Biochemist: The target is a LysR-family regulatory helix-turn-helix protein from Paracidovorax cattleyae.

Its sequence is: MASMYLPHLAYLRAVIEHGSFAAAARVCGVSQPAVSHGMRMLQARFDAPLLVREGRRRVPTELALRVAAESRPLAEGIEALVPGGQGRHPAAPGCCAPA

The starting nanobody binder is: QVQLQESGGGLVQAGGSLRLSCAASGSISSHSRMDWDRQAPGKQRELVATIIGTVFIRYADSVKGRFTISRDNAKNTVYLQMNSLKPEDTAVYYCNARLFDVDEPPRQYWGQGTQVTVSS

Structural biologist: Every structure and outcome here is a model's prediction, plausible but unverified by measurement.

Biochemist: In the first round, what does changing the binder's Phe100 to His do to complex formation?

Structural biologist: It is predicted to be disfavoured. Phe100, in CDR3, rests against the target's Val15, Ile16, Gly19, Val59 and Pro60. The more polar histidine ring may suit that greasy patch poorly, but the variant has no reliable pose to inspect. The starting design remains our template, the best so far.

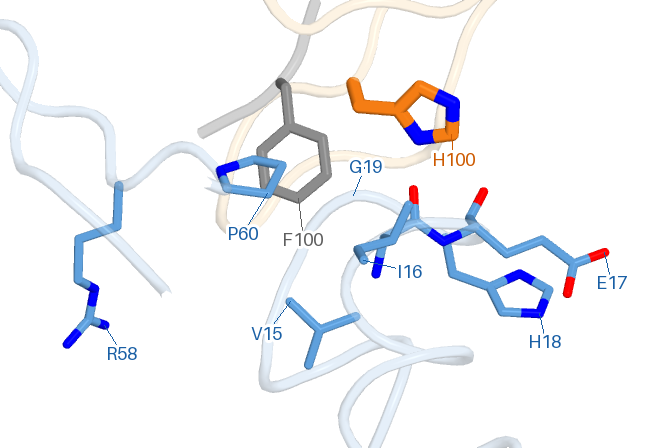
Phe100 to His, with the old side chain gray, the new one orange, and target residues including Val15, Ile16 and Pro60 blue. In every panel, a dashed line is a polar contact in that particular model; the text counts only contacts that most of the models share.

Biochemist: With the binder's Arg58 to Thr, is binding tightened or loosened?

Structural biologist: Greatly loosened, the prediction suggests. This CDR2 arginine forms a salt bridge with target Glu17 and lies against Pro98 and the similarly charged Arg72. Short, neutral threonine cannot make that bridge, which may be why no convincing complex emerges.

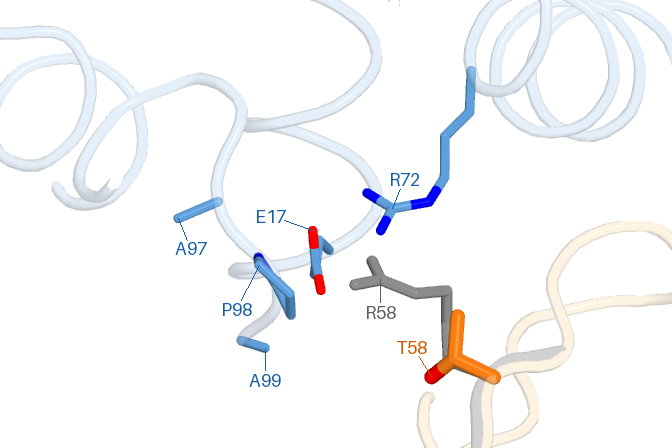
Arg58 to Thr, overlaid on the template's pose, near target Glu17, Arg72 and Pro98.

Biochemist: How does Asp103 to Trp, in CDR3, alter recognition of the target?

Structural biologist: Predicted recognition is about the same. A salt bridge to the target's own Arg58 gives way to packing against that residue and Phe21, while binder Phe56 loses touch with target Glu17. Gains and losses may cancel, and the template stands.

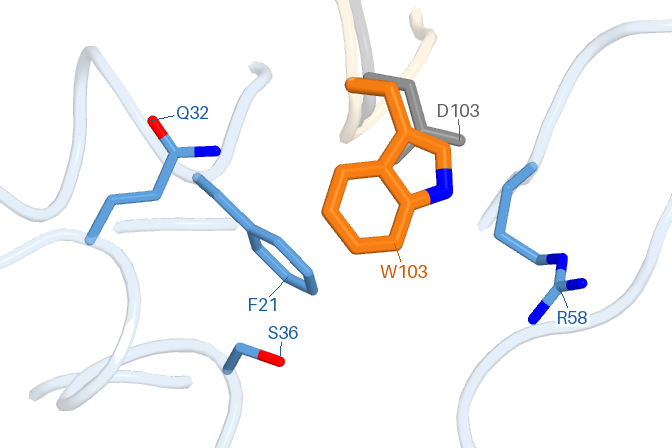
Asp103 to Trp, with target Phe21, Gln32, Ser36 and Arg58.

Biochemist: What is your best estimate for Glu104 to Ser: stronger, weaker or preserved binding?

Structural biologist: Stronger, as modelled. This CDR3 glutamate only grazes target Ser20, and serine only grazes Gly19 and Ser20, so the contacts don't explain the gain. Ser104 joins the template.

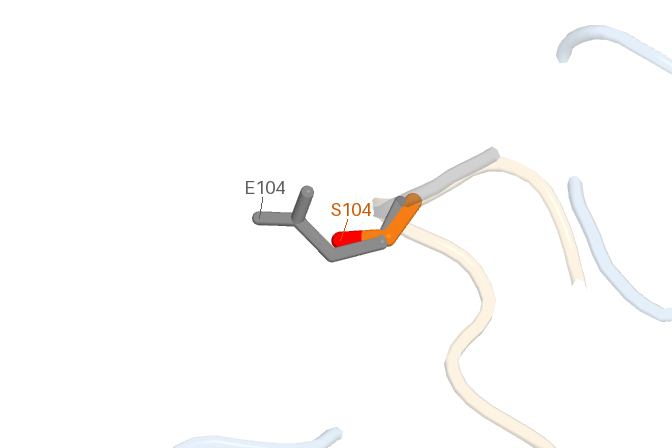
Glu104 to Ser, with no target residue near enough to draw.

Biochemist: On that template, what do you predict for complex formation with Phe100 to His?

Structural biologist: It is predicted to be strongly disfavoured. Phenylalanine still covers the target patch around Val15 and Pro60, and with histidine the binder again cannot be placed reliably. Phe100 stays.

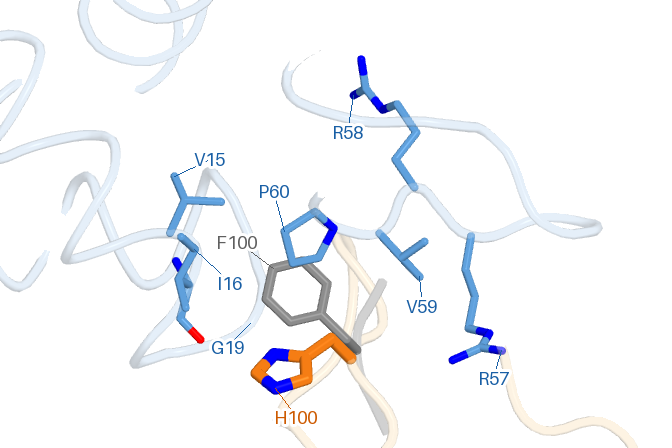
Phe100 to His, with target residues including Val15, Ile16, Val59 and Pro60.

Biochemist: Does the binder's Arg58 to Asp tighten or loosen binding?

Structural biologist: It is expected to loosen it sharply. Arginine pairs with target Glu17 and leans on Arg72 and Ala99. Aspartate would bring a negative charge toward Glu17, though without a trustworthy pose, repulsion is only an inference.

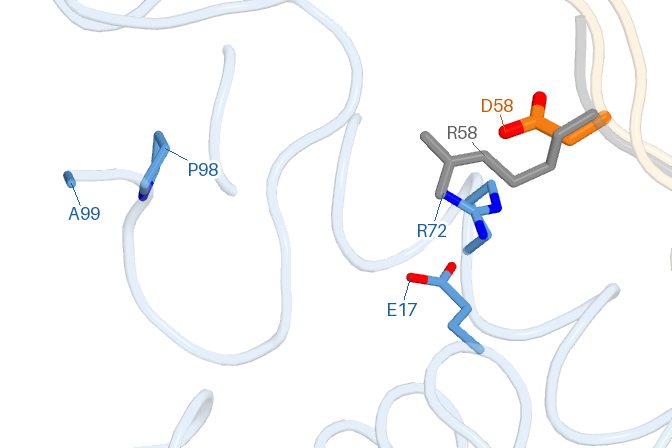
Arg58 to Asp, with target Glu17, Arg72, Pro98 and Ala99.

Biochemist: What happens to recognition with Phe100 to Ser?

Structural biologist: It is computed to be roughly unchanged. Serine gives up the ring's packing and merely brushes target Arg57 through Pro60. Binder His31 trades target Val59 and Pro60 for Leu65, and binder Val102 picks up target Val15. That rearrangement may compensate, but the template keeps Phe100.

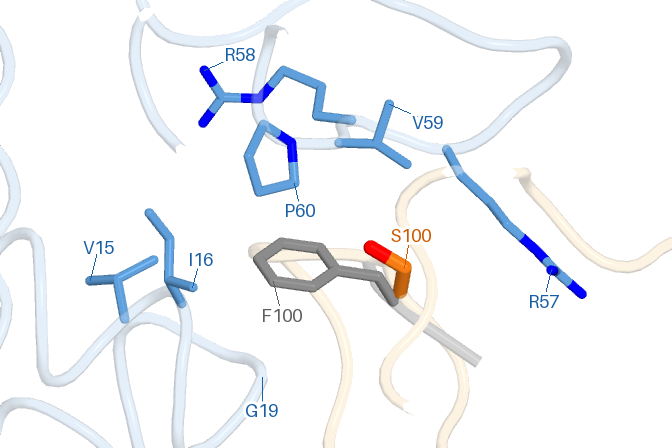
Phe100 to Ser, with target residues including Arg57, Arg58, Val59 and Pro60.

Biochemist: Would you estimate that binder Arg58 to Thr strengthens, weakens or preserves binding on this template?

Structural biologist: It weakens it severely, by this prediction. Once more there is no dependable pose. Both replacements tried here remove the positive partner of target Glu17, which suggests that the pairing matters.

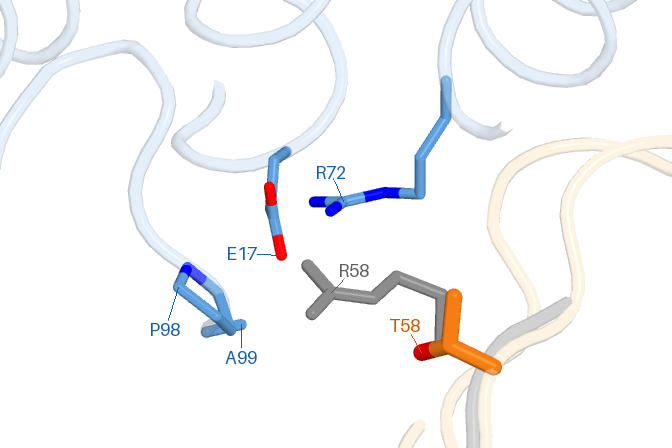
Arg58 to Thr, superimposed on the template's pose, beside target Glu17, Arg72 and Ala99.

Biochemist: How does complex formation fare with Val102 to Lys, in CDR3?

Structural biologist: It is predicted to be favoured. Like valine, lysine makes backbone hydrogen bonds with target Phe21 and Arg58 and packs against both and Leu51. Binder Phe100 now also reaches target Leu51 and Arg58, and binder Asp101 gains a backbone hydrogen bond with target Gly19. This closer seating may outweigh the loss of binder Asp103's salt bridge. Lys102 is carried forward.

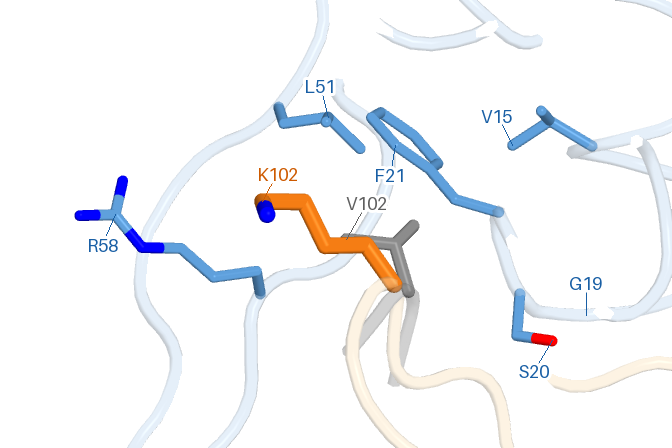
Val102 to Lys, with target residues including Gly19, Phe21, Leu51 and Arg58.

Biochemist: With Lys102 in place, does Phe100 to His make binding tighter or looser?

Structural biologist: Much looser, according to the model. The change removes a ring whose contacts now extend to target Leu51 and Arg58, and no credible arrangement is found for histidine.

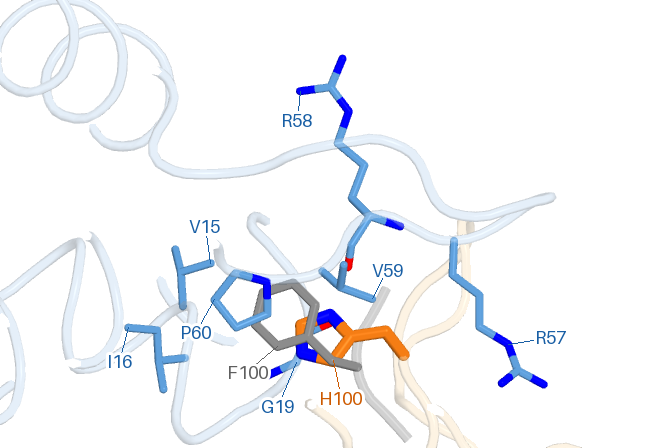
Phe100 to His, with target residues including Val15, Gly19, Arg58 and Pro60.

Biochemist: How does Phe100 to Ile affect recognition?

Structural biologist: Predicted recognition worsens greatly, and the binder's position becomes uncertain. Hydrophobicity alone seems insufficient. Branched isoleucine may fit poorly where the flat ring lies among target Val15, Leu51 and Pro60.

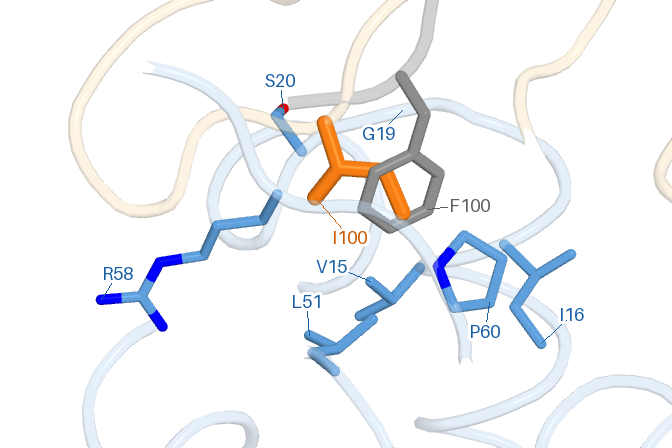
Phe100 to Ile, with target residues including Val15, Ile16, Leu51 and Pro60.

Biochemist: And your estimate of binding with Lys102 to Thr?

Structural biologist: Weaker, as computed. Threonine keeps the same backbone bonds and packing partners, but binder Phe100 loses target Leu51, binder Asp101 loses its hydrogen bond to the target's Arg58 backbone, and binder Arg58 leaves target Ala99. Lysine may therefore help through its neighbours, and it stays.

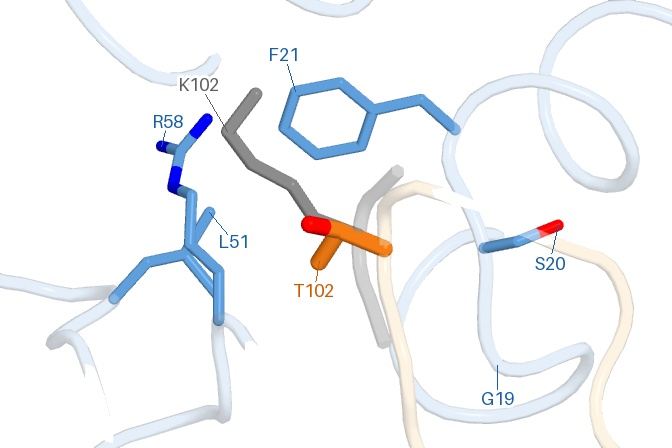
Lys102 to Thr, with target residues including Phe21, Leu51 and Arg58.

Biochemist: What is the outlook for complex formation with Phe100 to Leu?

Structural biologist: It is predicted to be heavily disfavoured, with no well-defined pose. Leucine may neither reproduce the ring's packing nor permit the rearrangement modelled for little serine, although that round uses an earlier template.

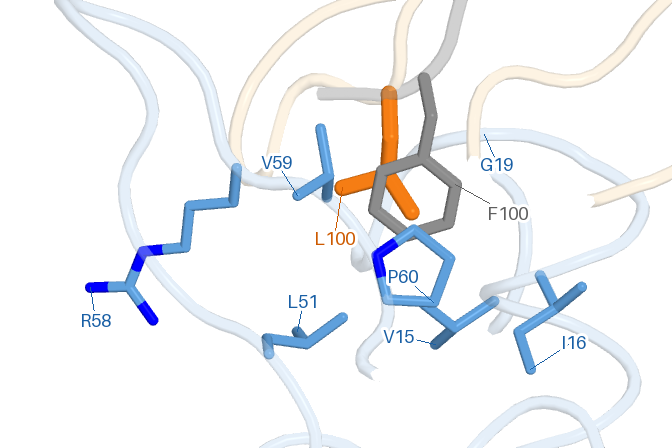
Phe100 to Leu, with target residues including Val15, Leu51, Val59 and Pro60.

Biochemist: Is binding tightened or loosened by Arg107 to Pro, in CDR3?

Structural biologist: Tightened, by the look of the prediction. Neither residue makes lasting contact with the target, and binder Arg58 loses target Ala99, so the contacts offer no explanation. Proline restricts the backbone and might steady the loop. Pro107 enters the template.

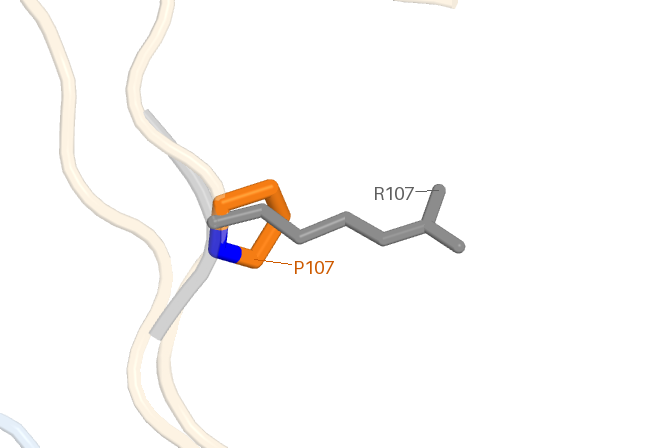
Arg107 to Pro, with no target residue close enough to show.

Biochemist: How does His31 to Phe, in CDR1, alter recognition?

Structural biologist: Recognition worsens in the model. Histidine sits against target Val59 and Pro60 and hydrogen-bonds to Glu54. Phenylalanine keeps that packing and adds target Leu65, while binder Arg58 regains target Ala99. The extra contact apparently cannot repay the lost hydrogen bond, so His31 stays.

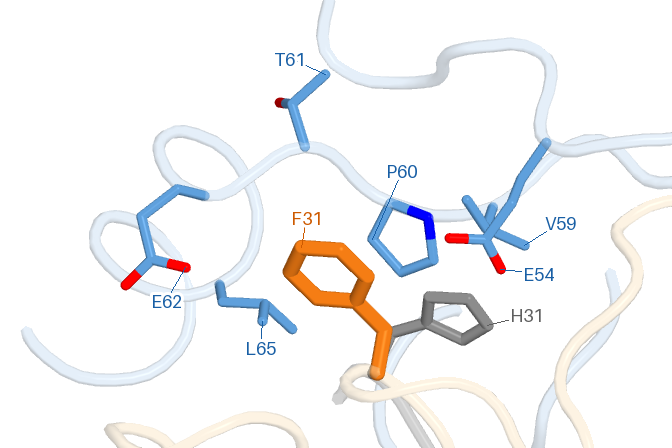
His31 to Phe, with target residues including Glu54, Val59, Pro60 and Leu65.

Biochemist: Would Asp101 to Asn, in CDR3, strengthen, weaken or preserve binding?

Structural biologist: It is expected to weaken it. The backbone bond to target Gly19 survives, but packing against Arg57 and the hydrogen bond to Arg58's backbone disappear. Binder Lys102 also lets go of target Arg58, though binder His31 and Ile52 gain target Leu65. The negative charge probably helps hold the loop against this arginine-bearing strand, and Asp101 is retained.

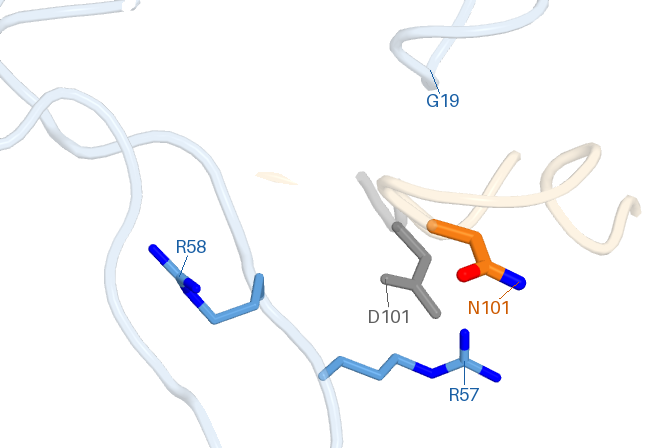
Asp101 to Asn, with target Gly19, Arg57 and Arg58.

Biochemist: What does His31 to Asp mean for complex formation?

Structural biologist: It is predicted to be strongly disfavoured. Aspartate still touches target Val59 and Pro60 but loses the hydrogen bond to Glu54. It also puts a negative charge near that glutamate, which may explain why it fares worse than phenylalanine.

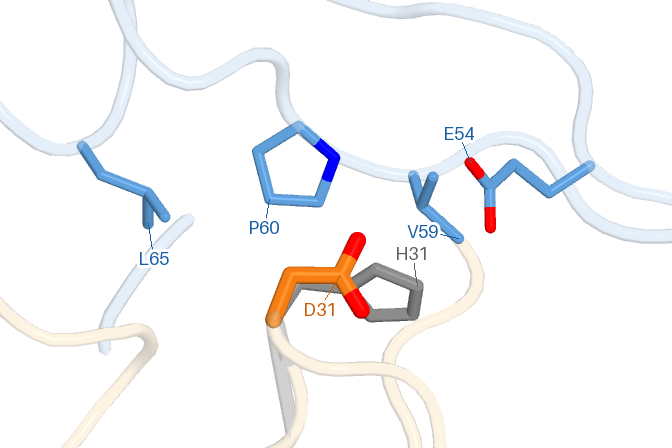
His31 to Asp, with target Glu54, Val59, Pro60 and Leu65.

Biochemist: Which design comes out best overall?

Structural biologist: The one combining Val102 to Lys, Glu104 to Ser and Arg107 to Pro. It is predicted to do far better than the start, with moderate confidence in its interface.

Its sequence is: QVQLQESGGGLVQAGGSLRLSCAASGSISSHSRMDWDRQAPGKQRELVATIIGTVFIRYADSVKGRFTISRDNAKNTVYLQMNSLKPEDTAVYYCNARLFDKDSPPPQYWGQGTQVTVSS

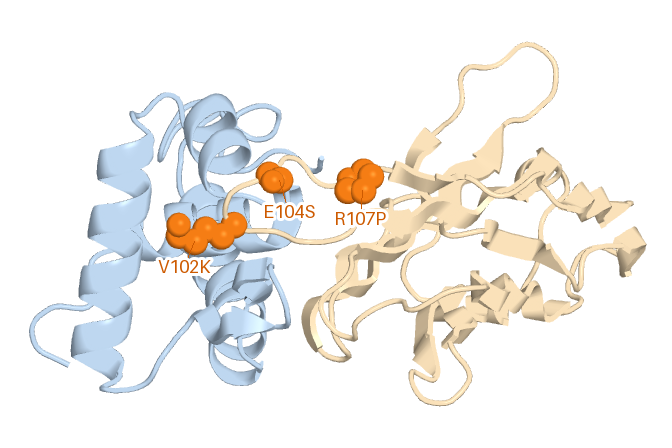
The whole final complex, with the target pale blue, the binder pale orange and the changed side chains as orange spheres.

Biochemist: So what does this target want from a binder?

Structural biologist: The predictions favour a CDR3 whose backbone bonds to target Gly19, Phe21 and Arg58. In that loop they prefer phenylalanine at 100 over the hydrophobic patch, aspartate at 101 beside the basic strand, and lysine at 102. Serine at 104 and proline at 107 help for less clear reasons, while 103 accepts either aspartate or tryptophan.

Outside CDR3, they favour partners for the target's glutamates: a positive arginine at binder position 58 for Glu17, and a hydrogen-bonding histidine at 31 for Glu54. Binder Ile52, Val55 and Phe56 add hydrophobic contact with the target's helices, though no round tests them.

On the binder, the predictions argue against threonine or aspartate at 58, phenylalanine and especially aspartate at 31, asparagine at 101 and threonine at 102. At 100 they disfavour histidine, isoleucine and leucine, while serine is tolerated on an earlier template but brings no gain.